# Mutating a nanobody against a Pseudomonas immunity protein

The target is an Immunity protein 35 domain-containing protein from Pseudomonas.

Target sequence, possibly a single domain: MISFEESLDMVINHLSKSPMPLVITYSEGFPDGWLFCFNSKQYVETGDFSFQLVGNGPIFVDKDTGELHFFGTALPPKEYVEEYSLRKRDKK

Starting nanobody, numbered sequentially rather than by an antibody scheme: QVQLVESGGALVQPGGSLRLSCAASGFTFNPLVMRWYRQAPGKEREWVAGMIAYTGEKSYEDSVKGRFTISRDDARNTVYLQMNSLKPEDTAVYYCNVRTIENYWGQGTQVTVSS

Backbone model:
């Protein structure tokens, strides 16, 4: 089982691979892990919609496995987490 | 190059307060996460407090919740740890950690809580 701080570093490591600077804009804890939302630094700092990312679905880190899961943008992020946790429970 | 220098560590009586500072220098200072860690004699370094730069969300280790507060002053590129109601168990070297794309550590400042 990994800590929140470990999961945060894993997400930052992933985001740092982007040639465009990315920043975390939201995080939330759930029973099975942590959810992170992000956008471009420039959009966050300026409000200029030309820098707003699209298709940048949230990243979920499973606290038991340490795996990063990349969700879509078609649903509210919490609904993706609920779906994930139901599937995880069903795999038992 | 980002350099981190902690200050404010001292000897203090139980129940006392200290404010630690972590001054960053360098023209590329752009934190994503700011943290404090501590290491007591004979123990592993442990996380104490953290803050996500762009949300301002703060988090604390259970034993310090309600007593310690992480904060920052962007104009001075400085991270703080306000420590209230200090206990002997808080005795440790305190380290500042600033995560950008890179991971930066200070050299530490000694806090001793003793009567």
């Amino acid at each position: 089982m990994i800590s929140f701080e470990e999961s945060l570093d894993m997400v930052i490591n992933h985001l740092s691979k982007s040639p465009m600077p990315l920043v975390i804009t939201y995080s939330e804890g759930f029973p099975d892990g942590w959810l992170f939302c992000f956008n471009s630094k420039q959009y966050v700092e300026t409000g200029d919609f030309s820098f707003q990312l699209v298709g940048n679905g949230p990243i979920f880190v499973d606290k038991d496995t340490g795996e990063l899961h990349f969700f879509g943008t078609a649903l509210p992020p919490k609904e993706y987490v609920e779906e994930y946790s139901l599937r995880k429970r069903d795999k038992k | 190059q980002v350099q981190l220098v902690e200050s404010g560590g001292a000897l203090v009586q139980p129940g006392g307060s200290l404010r630690l500072s972590c001054a960053a220098s360098g023209f590329t200072f752009n934190p994503l996460v700011m943290r404090w860690y501590r290491q007591a004699p004979g123990k592993e370094r442990e996380w104490v407090a953290g803050m996500i730069a762009y949300t301002g969300e703060k988090s604390y280790e259970d034993s310090v919740k309600g007593r310690f507060t992480i904060s920052r002053d962007d104009a001075r590129n400085t991270v703080y740890l306000q420590m209230n109601s200090l206990k002997p168990e808080d005795t440790a070297v305190y380290y500042c950690n600033v995560r950008t794309i890179e991971n930066y550590w200070g050299q530490g400042t000694q806090v001793t809580v003793s009567s």

All structures and binding effects described here are computed predictions, not measurements.

1. The first mutant is I52L+E57L, in the nanobody's CDR2 loop. In the parent sequence, meaning the best design so far, I52 rests against target L8 and I24, and E57 hydrogen-bonds to target S27. Predicted affinity falls sharply. No reliable binding geometry emerges, so the altered branching at 52 and the removal of a polar group at 57 both remain possible causes.

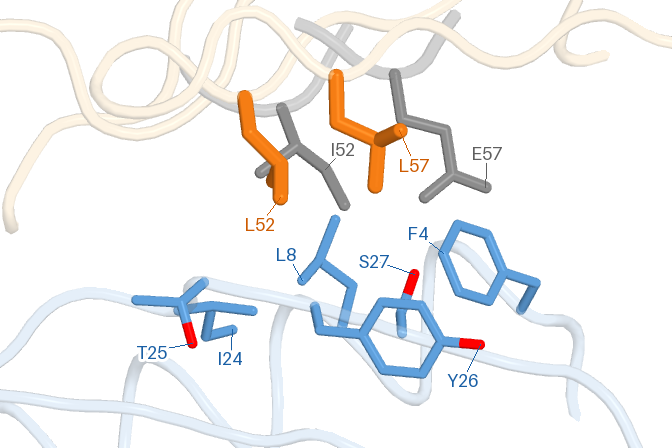
I52L+E57L beside target F4, L8 and I24 through S27, with old side chains in gray, new ones in orange and target residues in blue. Only one of the repeated predictions is pictured each time, with dashes for its possible hydrogen bonds; some don't hold up in repeat predictions, and the text doesn't count them.

2. N30T changes a CDR1 asparagine that only grazes target K41. The calculation strongly disfavors the mutant, and the parent sequence stands. The nanobody can no longer be placed with confidence, a result that so slight a contact does not explain.

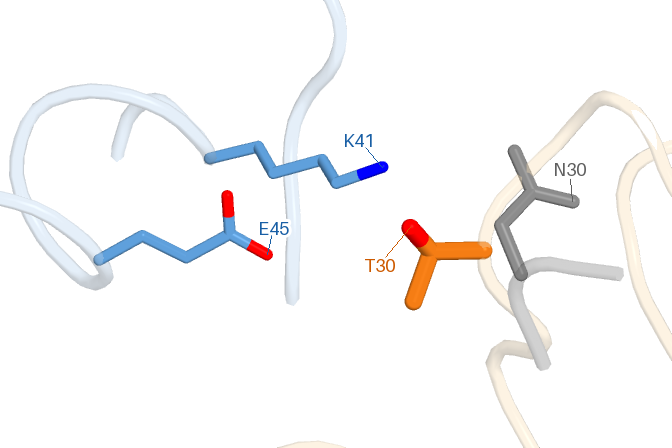
N30T laid onto the pose of the parent sequence, with target K41 and E45.

3. E57Q replaces the glutamate that hydrogen-bonds to target S27 with its neutral amide. Computed binding goes up, and the mutant becomes the parent sequence. Q57 keeps the bond to S27, so the benefit may come from shedding a negative charge near a target rich in acidic residues.

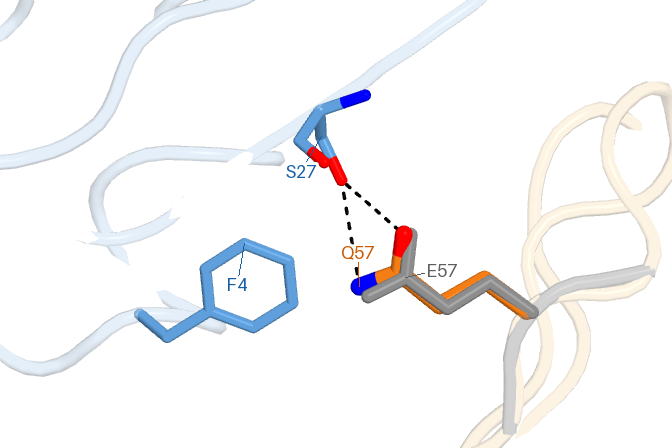
E57Q with target F4 and S27.

4. T55D puts aspartate in place of a CDR2 threonine that lies against target T25. The result is a large predicted loss, and the mutation is dropped. No dependable complex is found, plausibly because a carboxylate would have to give up water here without gaining a charged partner.

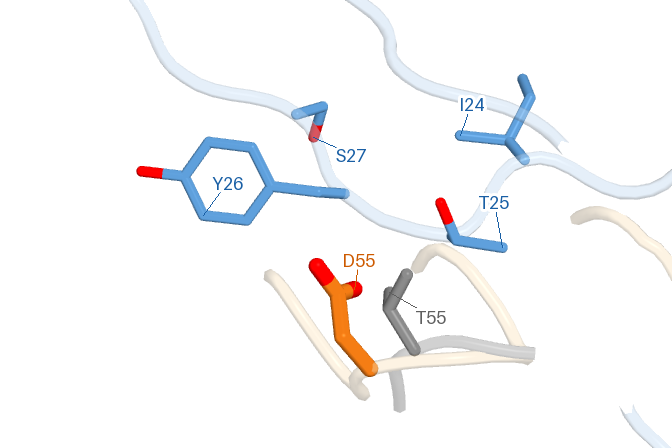
T55D with target I24, T25, Y26 and S27.

5. I52V+Y54V shortens two CDR2 side chains. In the parent sequence I52 touches target L8, while Y54 contacts target V23, V44 and E45 and hydrogen-bonds to E45. Computed binding goes down steeply. The model settles on no convincing arrangement, perhaps because the valines leave too much space unfilled, although their effects cannot be separated.

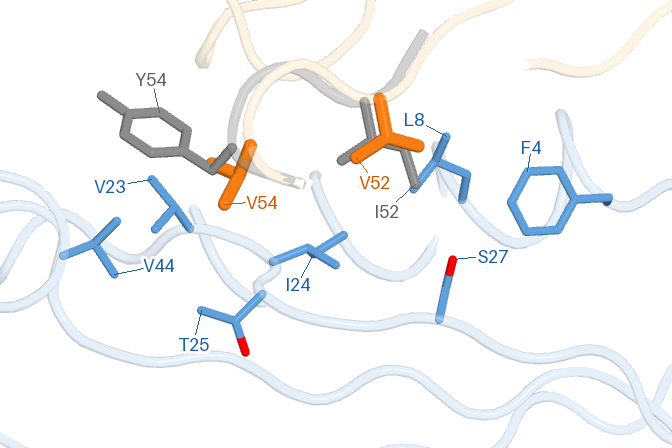
I52V+Y54V with target F4, L8, V23, I24, T25, S27 and V44.

6. R35F substitutes an aromatic ring for the CDR1 arginine that forms salt bridges with target E5 and D9. Predicted affinity falls far below that of the parent sequence, and the binding mode becomes uncertain. The two acids lie one helical turn apart, where a single arginine can reach both. Phenylalanine can pair with neither, which probably accounts for the loss.

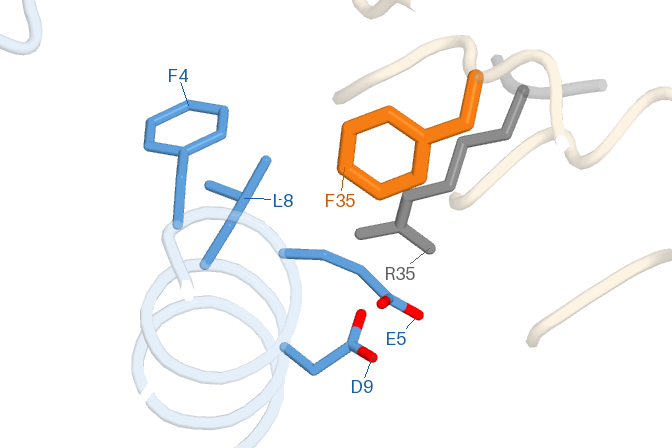
R35F with target F4, E5, L8 and D9.

7. N30T+T55I alters the asparagine that brushes target K41 and the threonine that meets target T25. The pair is favored by the calculation, and both mutations are carried forward. T30 now sits against K41, and I55 spans target I24, T25 and Y26. Broader nonpolar contact with this strand is a likely contributor. However, N30T was strongly disfavored in the starting nanobody, and neither mutation is tested alone in this background, so the gain belongs to the pair.

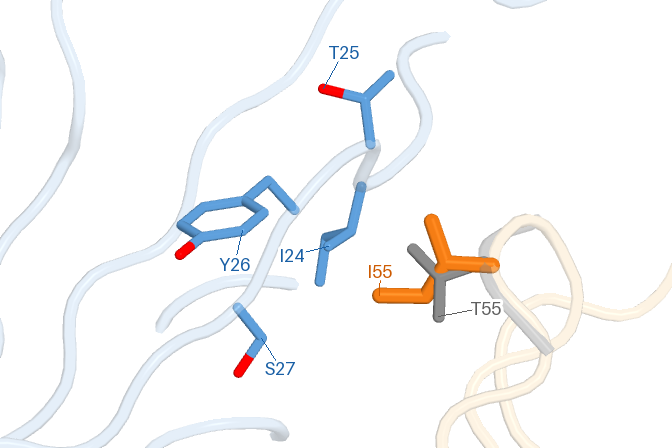
T55I with target I24, T25, Y26 and S27.

8. I55V+R99Y trims the isoleucine covering target I24 through Y26 and replaces a CDR3 arginine. That arginine forms a salt bridge with target D9, leans on target I12 and hydrogen-bonds to target N13. A large predicted loss follows, with no trustworthy structure to inspect. Losing the charge pair is a reasonable explanation, but the smaller residue at 55 may also matter.

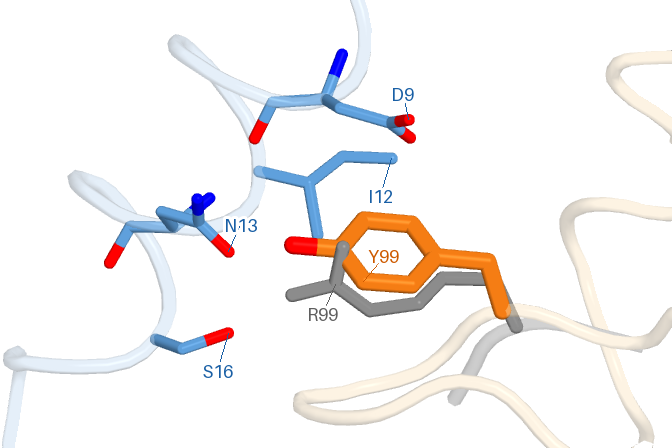
R99Y laid onto the pose of the parent sequence, with target D9, I12, N13 and S16.

9. E102R reverses the charge of a CDR3 residue that has no consistent contact with the target. Computed binding is essentially unchanged, and E102 is retained. The arginine finds no steady partner either, which probably explains the tolerance. Elsewhere, nanobody V33 loses touch with target I12 at no evident cost.

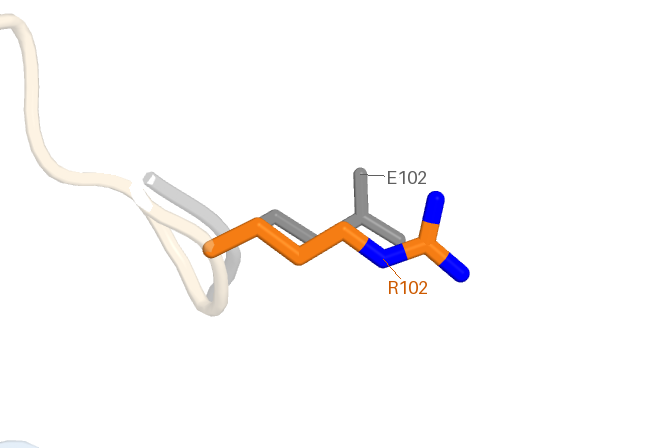
E102R, with no target residue near enough to be drawn.

10. I52V+I55F shrinks the side chain resting on target L8 and I24 and enlarges the one lying along target I24 through Y26. This mutant is heavily disfavored by the calculation and yields no reliable complex. Both mutants containing I52V fare badly, hinting that the full isoleucine is needed, but here the bulky ring at 55 could equally be responsible.

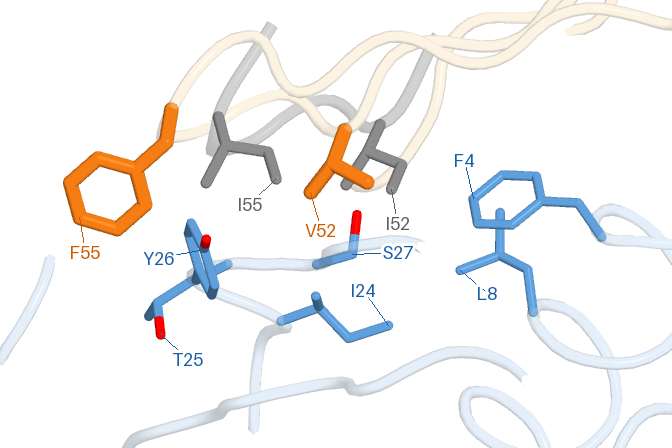
I52V+I55F with target F4, L8 and I24 through S27.

11. In Y54W+T100N, the outgoing tyrosine contacts target V23, V44 and E45 and hydrogen-bonds to E45, while the CDR3 threonine only skims target I12. Predicted affinity falls markedly. W54 still meets V44 and E45 but loses the V23 contact and the hydrogen bond, whereas N100 remains marginal. This points toward position 54 as the cause, although no single mutation confirms it.

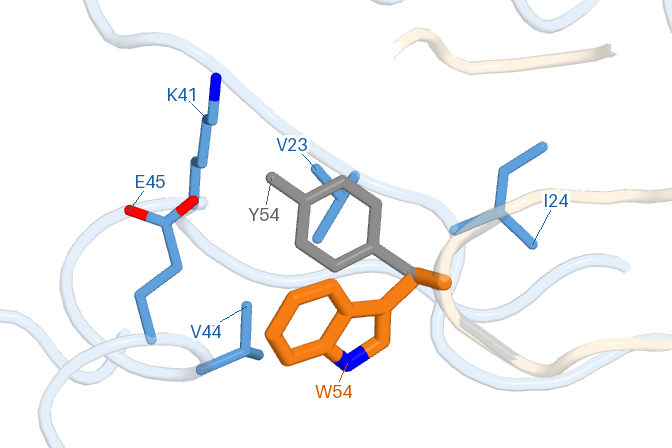
Y54W with target V23, I24, K41, V44 and E45.

12. I55L exchanges the isoleucine on target I24, T25 and Y26 for its isomer. Computed binding goes down, so isoleucine stays. Leucine keeps T25 and Y26 but loses I24, suggesting that a branch close to the backbone fits this strand better. Hydrophobicity alone appears to be insufficient.

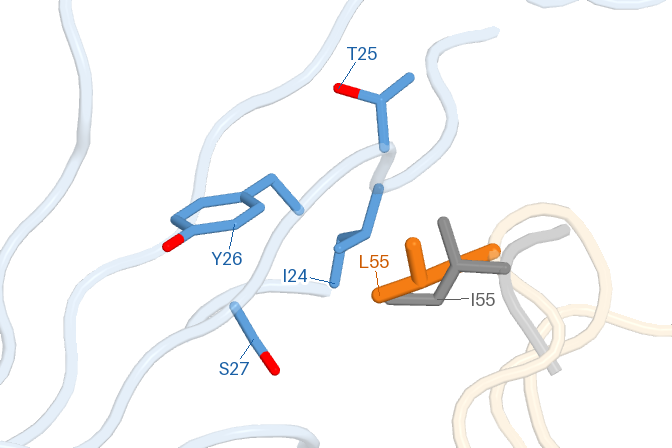
I55L with target I24, T25, Y26 and S27.

13. V33L lengthens a CDR1 side chain that touches target L8 and I12. Predicted affinity holds about level, and the parent sequence keeps valine. Leucine meets the same two residues, and nanobody W47 gains a hydrogen bond to target E5. This nonpolar patch seems to accept the extra carbon without rewarding it.

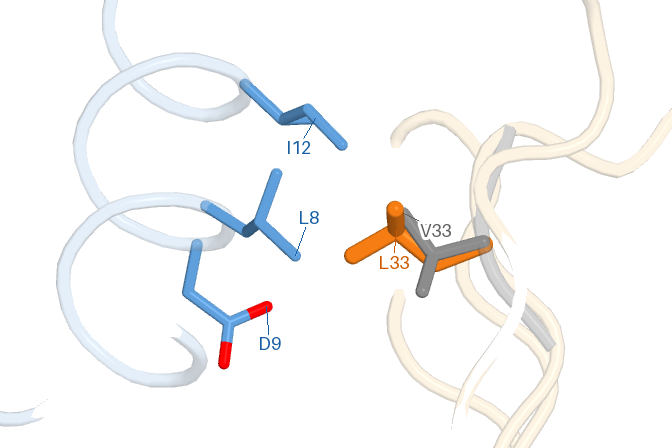
V33L with target L8, D9 and I12.

14. F29S replaces a CDR1 phenylalanine that makes no lasting target contact with a small polar residue. There is a predicted gain, and this mutant becomes the parent sequence. S29 has no steady contact either, but its neighbor T30 gains a hydrogen bond to target K41, while nanobody V33 loses target I12. The effect is probably indirect, perhaps an adjustment of the loop that positions T30 better.

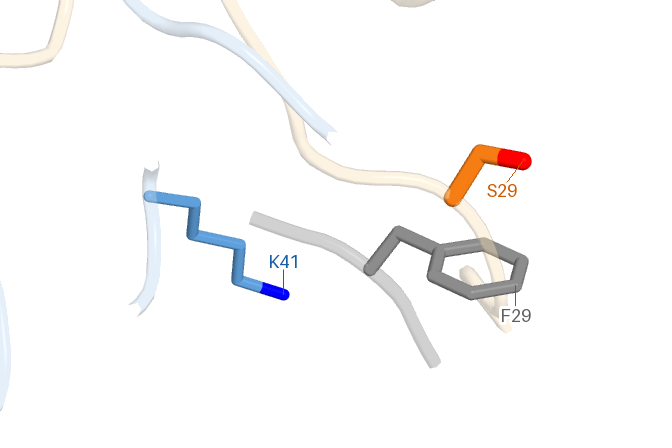
F29S with target K41.

15. R35D+I55T reverses the charge of the arginine paired with target E5 and D9, and restores threonine where isoleucine covers target I24 through Y26. The calculation disfavors the combination. The nanobody shifts, leaving D35 in faint contact with target F4 and L8, while T55 touches target T25 and hydrogen-bonds to its backbone. Nanobody T30 loses target K41, and W47 moves from target E5 to F4. E5 instead meets nanobody Y37 and forms a salt bridge with nanobody R45. Repulsion between acids may drive the shift, with the new contacts compensating only partly.

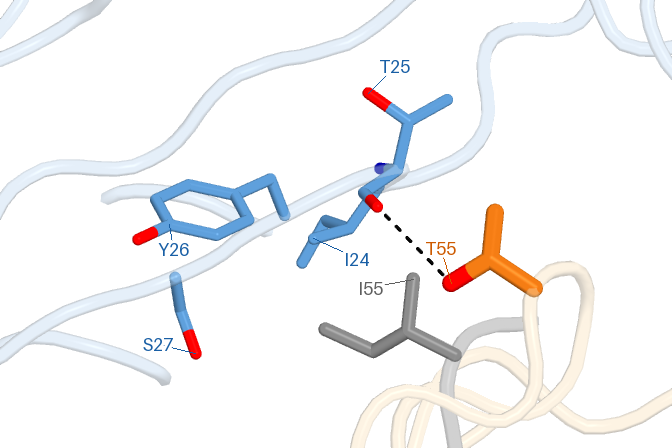
I55T with target I24, T25, Y26 and S27.

16. L32I moves the branch point of a CDR1 leucine that bridges target I12 and V23. Computed binding goes down sharply, and leucine is kept. I32 holds I12 but loses V23, so leucine's shape seems necessary to reach both helix and strand.

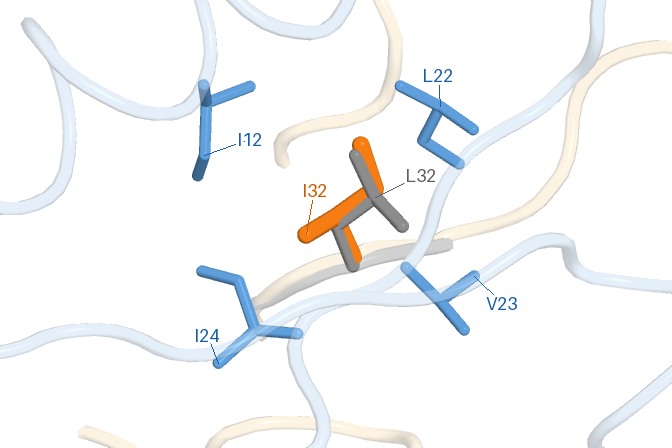
L32I with target I12, L22, V23 and I24.

The best design overall carries F29S+N30T+T55I+E57Q. Its interface is modelled with confidence, and its predicted binding is far better than that of the starting nanobody.

Final sequence: QVQLVESGGALVQPGGSLRLSCAASGFTSTPLVMRWYRQAPGKEREWVAGMIAYIGQKSYEDSVKGRFTISRDDARNTVYLQMNSLKPEDTAVYYCNVRTIENYWGQGTQVTVSS

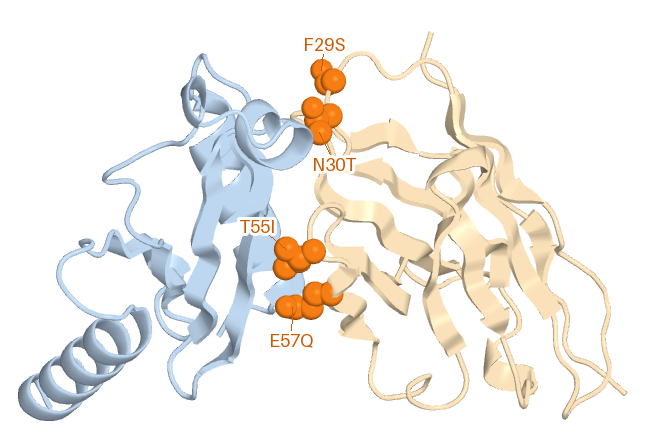
The final complex, with the target in pale blue, the nanobody in pale orange and side chains that differ from the start as orange spheres.

The predictions favor a binder that brings positive charge to the target's first helix and closely fitted nonpolar side chains to the surface beside it. Nanobody R35 pairs with target E5 and D9, and nanobody R99 engages target D9, I12 and N13. Around them, nanobody W47 and S59 contact target E5, and I101 meets target S16. On the nonpolar surface, the favored binder residues are leucine at 32, valine or leucine at 33, and isoleucine at 52 and 55, together covering target L8, I12 and V23 through Y26. Tyrosine at 54 adds ring contacts and a hydrogen bond to target E45. The preferences at 52, 54 and 99 are less certain because they rest on double mutants.

At the edge of the site, the calculation prefers glutamine to glutamate at binder position 57, and serine at 29 beside a T30 that bonds to target K41, although threonine at 30 is favored only in combination. The predictions argue against removing either interface arginine, placing an acid at 35 or 55, or treating leucine and isoleucine as interchangeable at 32 and 55.